How does a small helical protein get a grip on a surface that is greasy in some places and charged in others? The site on protein C10 from Bemisia tabaci posed just that problem. Its methionines, phenylalanines and prolines offered nonpolar surface to cover, but among them lay arginines, lysines and acidic residues that are costly to shield from water without a partner.

The target sequence: MGDSSTFDVETAKAALMDILEAFEKHEQAPKLEQAKKNCGNDMLKTMQYVFPILVQIQMDVIKKYGFSDDRKGIVQFTQEIKVLEQEDETIMNLHGQIRSYFMPPINITNEALL

The starting design, a 69-residue minibinder: QPSEAEKLKEYIELFYELFKSAAFDDPEEFREFAAFLSRLAKEIERISDPSEREALEEKLKEIRKKARQ

A model of the two together, with the target as the first chain:
């Protein structure tokens, strides 16, 4: 009851769209684009050089929505989004777009085994 | 100050935390996650420092085990 008024569907959509826009417009966005080019599909380099930029941008954005600007805040934000995306297809689509920034292209047919 | 391997372990764990809140019920999302981990495992094999390589391999095994549940 009370917790839905704290971070509702409309606010979540705004936050997710802000994150996606920030990946393109944040002061670190040119650095993000260069890191993505330099790393290509190398997963270790992506984690070393791309992930920190994505995380920093996300922290800057979600802080404006009341989340702490650290790892706990990102995890907590993500958990709240996961609840809301079960109710709203737009949230699910926006969240999926954010996740795709963390996943460089791969050849799925040869790499699907665990 | 944390080493490169310690920073990488933190990011591997963070990546899992971000994806574990996705529905691993969806076969396509699980397949993408599994492919990402498989790719990462191949690159970890190329790390020349045995201590760093082994630490990251152990972390990856932990993540794979958690993800398959």

Every structure here, like every gain, loss or tie, was a computational estimate and not a measurement.

At the outset, the binder's first helix laid L8, Y11, I12, F15, L18 and F19 across the target, covering M47, F51, F102 and their neighbors. The second helix set F36, L40 and E43 near the target's M43 and L44, while the binder's E29 made a salt bridge with the target's R99. Each step was compared with the current lead, the best design up to then.

The first step, L8Q, appeared to compromise predicted binding. The leucine had rested against the target's M47 and Q48, and with glutamine in its place no reliable binding pose emerged. Glutamine is similar in size but ends in a polar amide, probably a poor exchange next to a methionine.

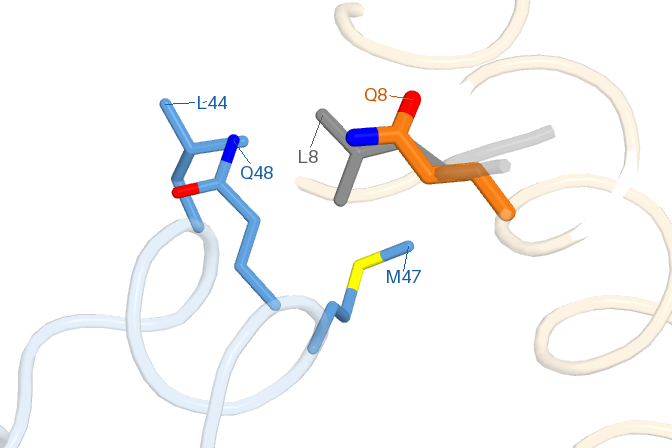
L8Q near the target's L44, M47 and Q48, with the old side chain in gray, the new one in orange and target residues in blue. Throughout, dashed lines are the polar contacts of just the one model drawn; the discussion ignores those that don't recur across predictions.

Modeling suggested that with L8K+E29I the binder lost affinity. Again the complex could not be placed with confidence. The pair put a charge on the leucine's nonpolar patch and removed the acid that had paired with the target's R99. Either could have hurt, though both results at position 8 fitted a preference for a hydrophobic residue.

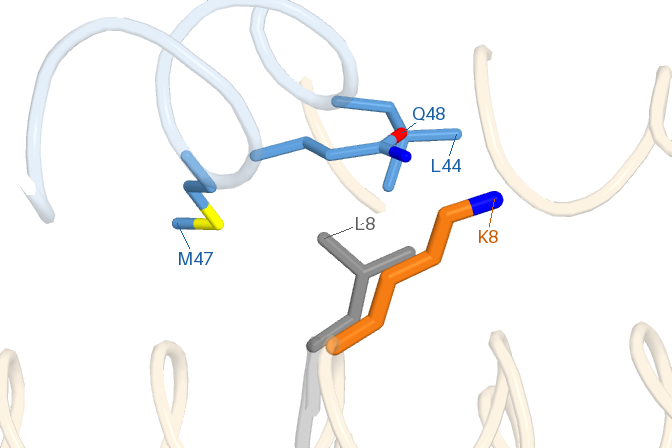
L8K, with the target's L44, M47 and Q48.

By the model's reckoning, Y11W+E29D was about as good a binder as the current lead. Tryptophan kept the tyrosine's contacts with the target's F51 and P52 and also reached M47, V55 and R71. Aspartate kept the bridge to R99 and added one to K82, but sat near the like-charged E85. The pose shifted, giving the binder's L14 and L18 new partners while L18 left the target's F102 and F19 left R99 and M103. Gains and losses may have canceled, and the pair was not kept.

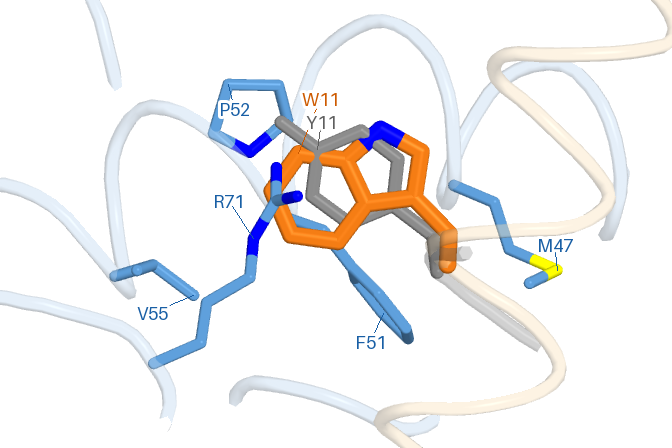
Y11W, with the target's M47, F51, P52, V55 and R71.

With E4I, predicted binding held steady. The glutamate had only grazed the target's Q48, whereas isoleucine settled against it. Nonpolar contact with a polar residue near the end of the helix was apparently worth little, so E4 stayed.

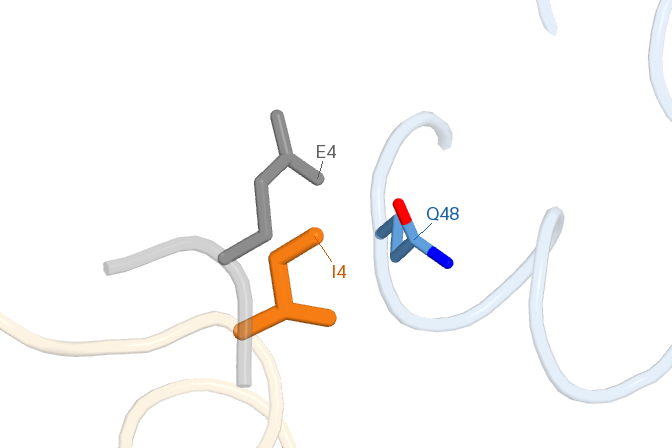
E4I beside the target's Q48.

E13D appeared to be neutral in the calculations. Neither glutamate nor the shorter aspartate made lasting contact with the target, so there was probably little to gain or lose. The lead was unchanged.

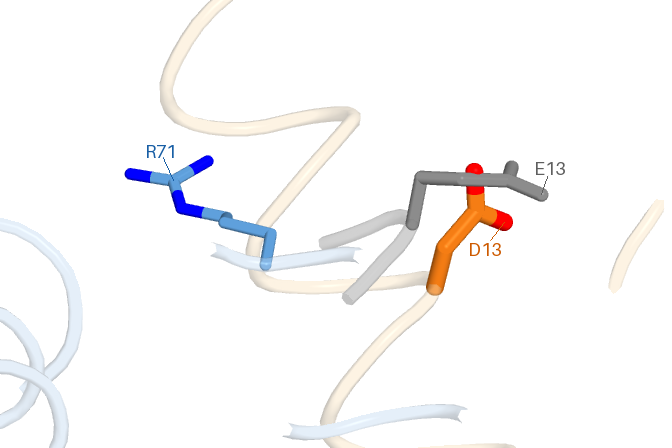
E13D, with the target's R71.

Upon E13Q, the binder retained its modeled affinity. The uncharged glutamine just brushed the target's R71. Elsewhere, the binder's E4 met the target's Q48, and its L14 met V55 and R71, but these additions brought no clear advantage and the change was set aside.

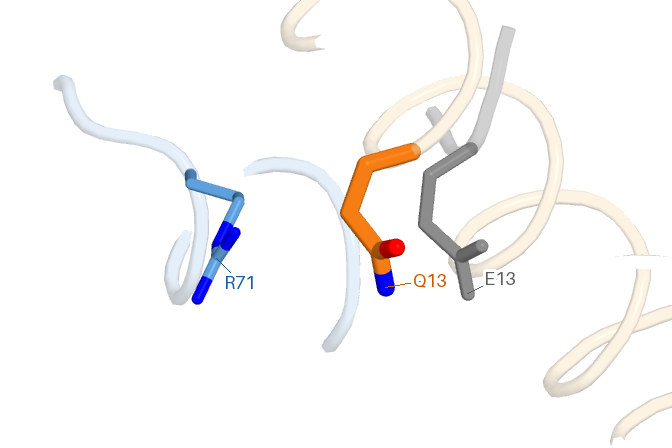
E13Q, with the target's R71.

The S21P variant was predicted to be a stronger binder than the current lead. Serine, in the loop after the first helix, had made only glancing contact with the target's K82, and proline made no steady contact at all, although the binder's L18 gained the target's I74. The contacts hardly explained the improvement. Proline restricts the backbone, so it may have helped hold the loop in a useful shape. S21P was carried forward.

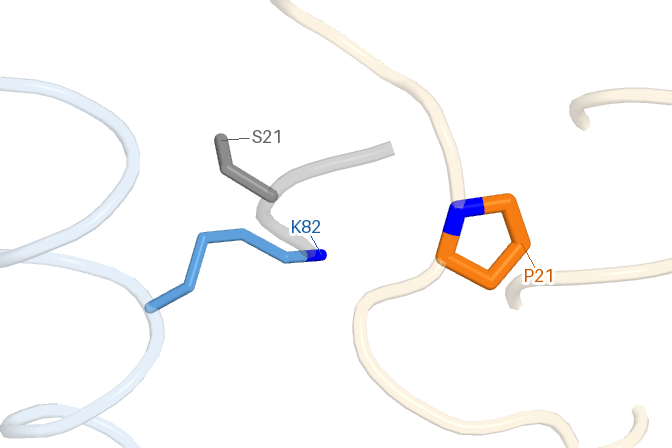
S21P near the target's K82, with the old binder laid onto the new pose.

Introducing F19W+E43I gave far looser predicted binding, with no trustworthy pose. The binder's F19 had lain against the target's R99 and F102. Its E43 had hydrogen-bonded to the backbone of the target's M43 and L44, something an isoleucine side chain cannot do. The bulkier ring might also have crowded its site, and the two effects could not be separated.

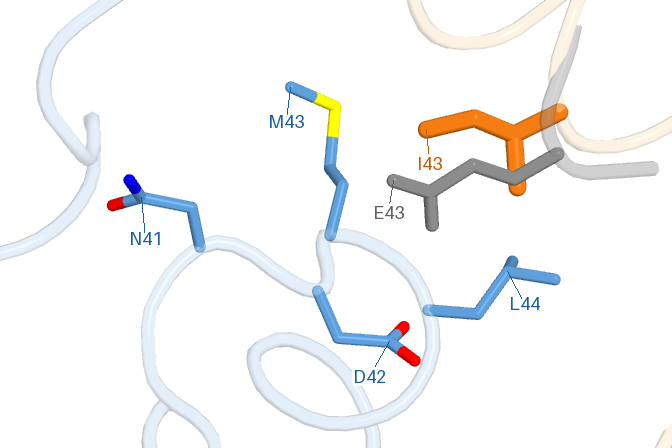
E43I, with the target's N41, D42, M43 and L44.

E43L on its own appeared to weaken computed binding. Leucine still touched the target's M43 and L44, and it removed an acid from beside the target's D42, but the backbone hydrogen bonds were gone. The binder's Y11 also lost the target's F51, and its F15 lost M47. The likely lesson was that those hydrogen bonds were worth more than relief from the charge repulsion.

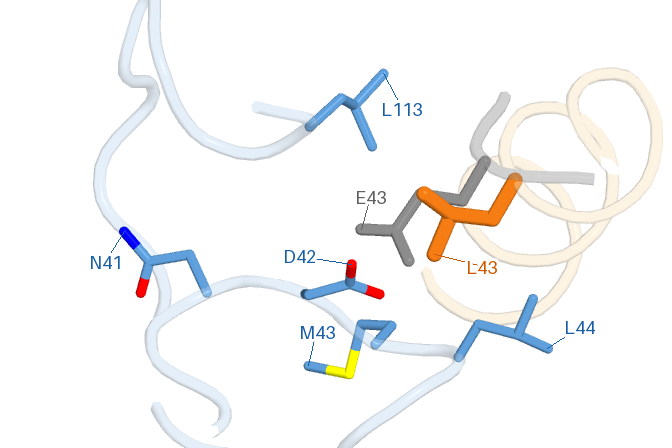
E43L, with the target's N41, D42, M43 and L44.

Modeling suggested that L14A+F36L cost the binder affinity, and it yielded no dependable pose. The binder's L14 had covered the target's V55 and R71, and its F36 had covered M43, M47 and M103. Both replacements were smaller and may have left gaps, but neither could be singled out.

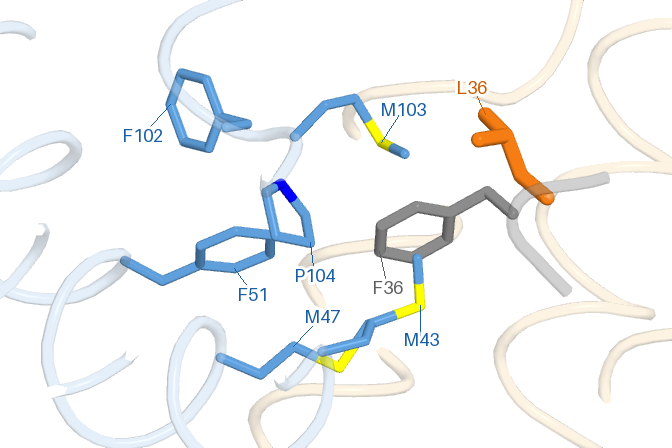
F36L, with the target's M43, M47, M103 and P104.

By the model's estimate, L14F was a weaker binder than the current lead. Phenylalanine kept the leucine's contacts with the target's V55 and R71 and added I74. However, the binder's F15 came away from the target's M47, and its L40 from L44. The larger ring may have won local contact at the expense of the fit farther along.

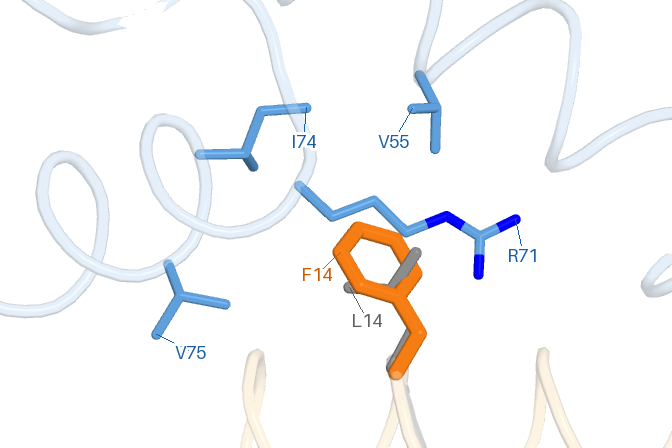
L14F, with the target's V55, R71, I74 and V75.

With F36R+L40F, predicted binding tightened. Arginine gave up the old ring's contacts with the target's methionines, instead hydrogen-bonding to the backbone of P104 and leaning on I106. The new phenylalanine at 40 kept the target's L44 and M47 and took over M43. The binder's E10 and Y11 also gained contacts, while its L18 lost the target's I74. Plausibly, one change maintained the hydrophobic cover while the other reached a backbone carbonyl. Both entered the lead, and the credit belonged to the pair.

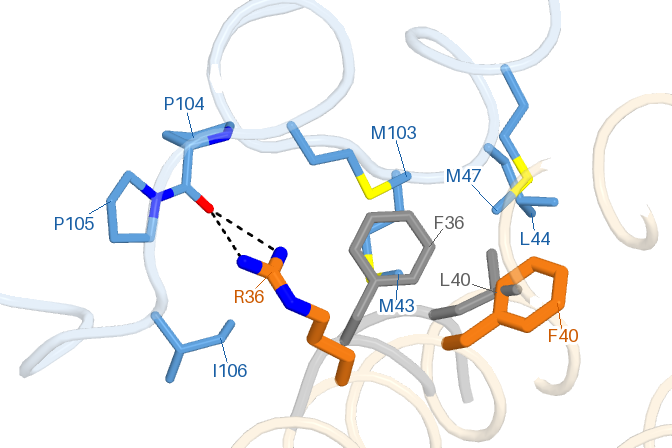
F36R+L40F, with the target's M43, L44, M47, P104 and I106.

D25S+E43N appeared to boost modeled binding. The binder's loop position 25 had no steady contact before or after. Asparagine at 43 kept the hydrogen bonds to the backbone of the target's M43 and L44 without placing a negative charge beside D42. That would explain a different result from leucine, which shed the charge and the bonds together, though D25S may have contributed. The binder's E29 regained its bridge to the target's R99, and its E32 and R36 met M103, while contacts from K20 to the target's K82 and from E32 to I106 lapsed. Both changes were kept.

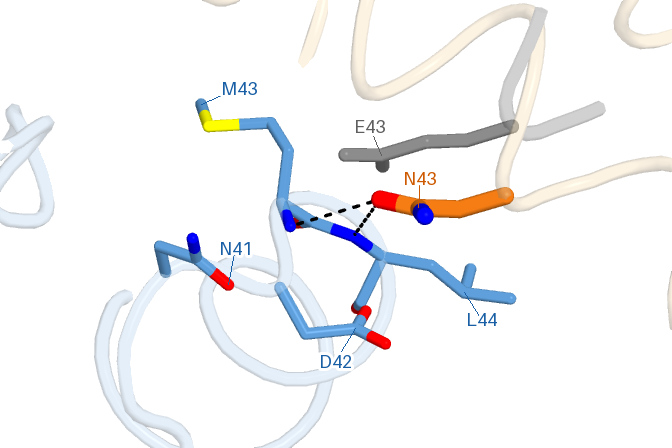
E43N, with the target's N41, D42, M43 and L44.

Upon L18Y+F19Y, the binder lost predicted affinity. Both tyrosines preserved the earlier packing, and they formed hydrogen bonds, Y18 to the target's Q58 and Y19 to the backbone of R99. But the backbone bonds from these binder positions to the target's K82 and R99 disappeared, as did the contact between the binder's E32 and the target's M103. The new bonds may not have repaid those losses and the cost of taking hydroxyls out of water.

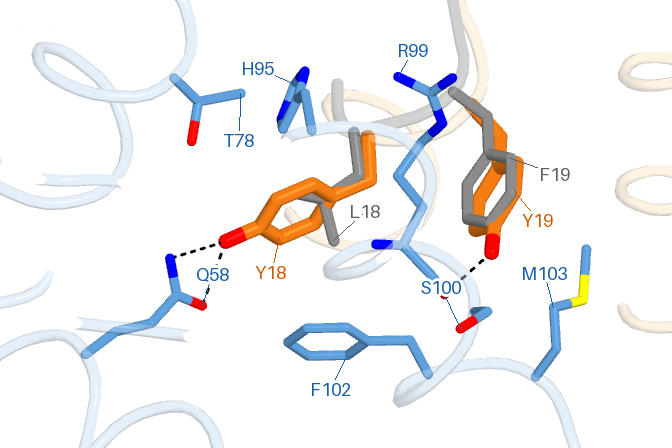
L18Y+F19Y, with the target's Q58, T78, R99, F102 and M103.

The model rated A22T a stronger binder than the current lead. Alanine had made no lasting contact from the loop, whereas threonine hydrogen-bonded to the target's E85 and rested against Q86. The backbone bond from the binder's K20 to the target's K82 also returned. A small side chain with both a hydroxyl and a methyl seemed well matched to this polar edge, and A22T joined the lead.

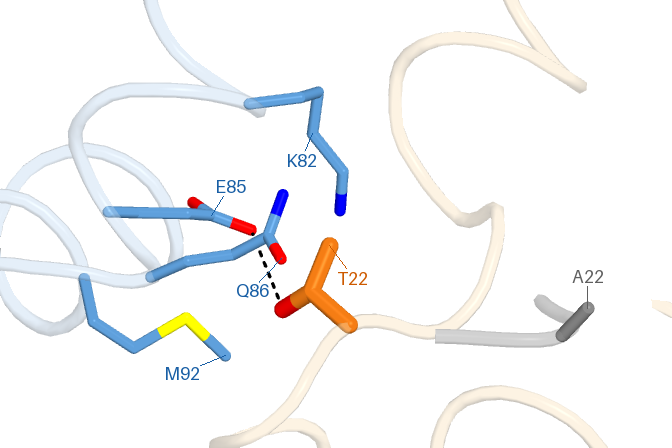
A22T near the target's K82, E85, Q86 and M92, with the old binder laid onto the new pose.

When E13Q was tried in this newer background, predicted binding stayed level. Position 13 had no steady partner with either residue, although the binder's E17 gained a hydrogen bond to the target's Q79. The change was again left out.

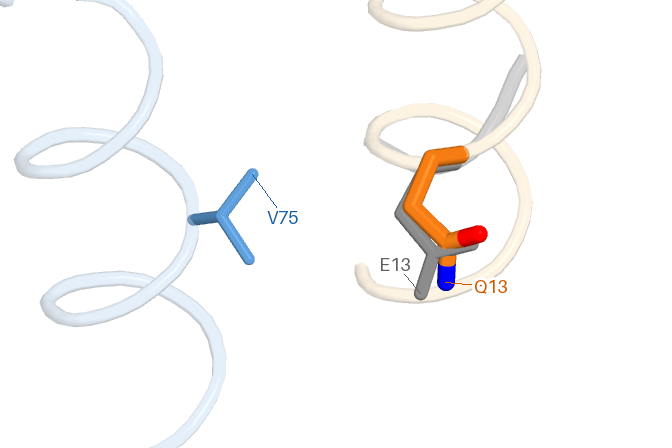
E13Q, with the target's V75.

F19M+A55V appeared to reduce computed affinity. Methionine touched the target's R99 and M103, as phenylalanine had, and position 55 in the binder's third helix stayed clear of the target. The binder's F15 lost the target's F102, and backbone bonds were reshuffled: L18 and K20 let go of the target's K82, while E17 picked it up and L18 bonded to R99. A flexible methionine may have supported this region less well than a ring, but an effect of valine on the binder's fold could not be excluded.

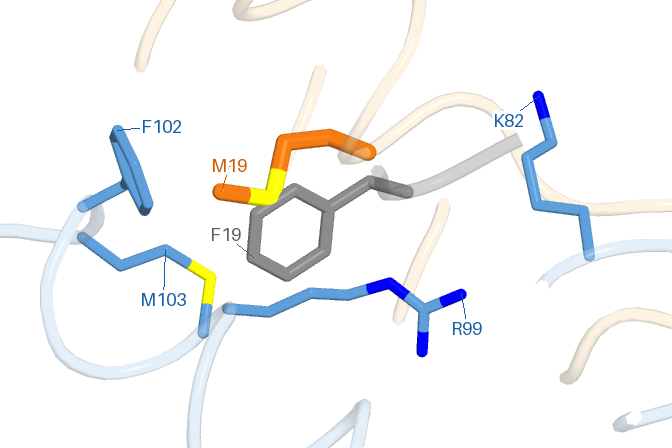
F19M, with the target's K82, R99, F102 and M103.

The best design overall therefore combined S21P+A22T+D25S+F36R+L40F+E43N. It was predicted to bind far better than the start, with a confidently modeled interface.

Its sequence: QPSEAEKLKEYIELFYELFKPTAFSDPEEFREFAARLSRFAKNIERISDPSEREALEEKLKEIRKKARQ

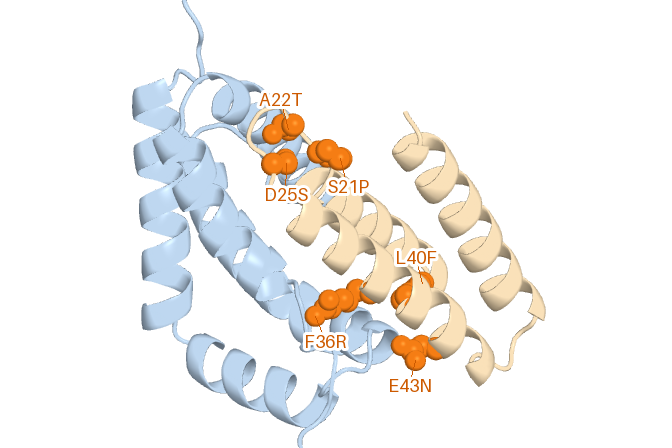
The final complex, with the target in pale blue, the binder in pale orange and side chains that differ from the start as orange spheres.

So what did this target want? The predictions favored a hydrophobic center, with the binder's L8, Y11, I12, F15 and F40 gathered around the target's M47, and L14, L18 and F19 extending the cover toward I74, T78, F102 and M103. Leucine was preferred at 8 and 14. Phenylalanine at 19 was never bettered, although its replacements all came paired with other changes.

Around that center, the predictions favored polar side chains with specific partners: a neutral hydrogen-bonding residue at binder position 43 for the backbone of the target's M43 and L44, arginine at 36 (together with F40) for the backbone of P104, and threonine at 22 for E85. Acids at binder positions 10 and 29 paired with the target's R71 and R99. Proline suited the loop at 21, while the changes tried at 4 and 13 made little difference.

The modeled results argued against polar or charged residues at 8, purely hydrophobic ones at 43, shrinking 14 and 36 together, and adding bulk at 14 or at 18 and 19, where new contacts came with the loss of existing ones.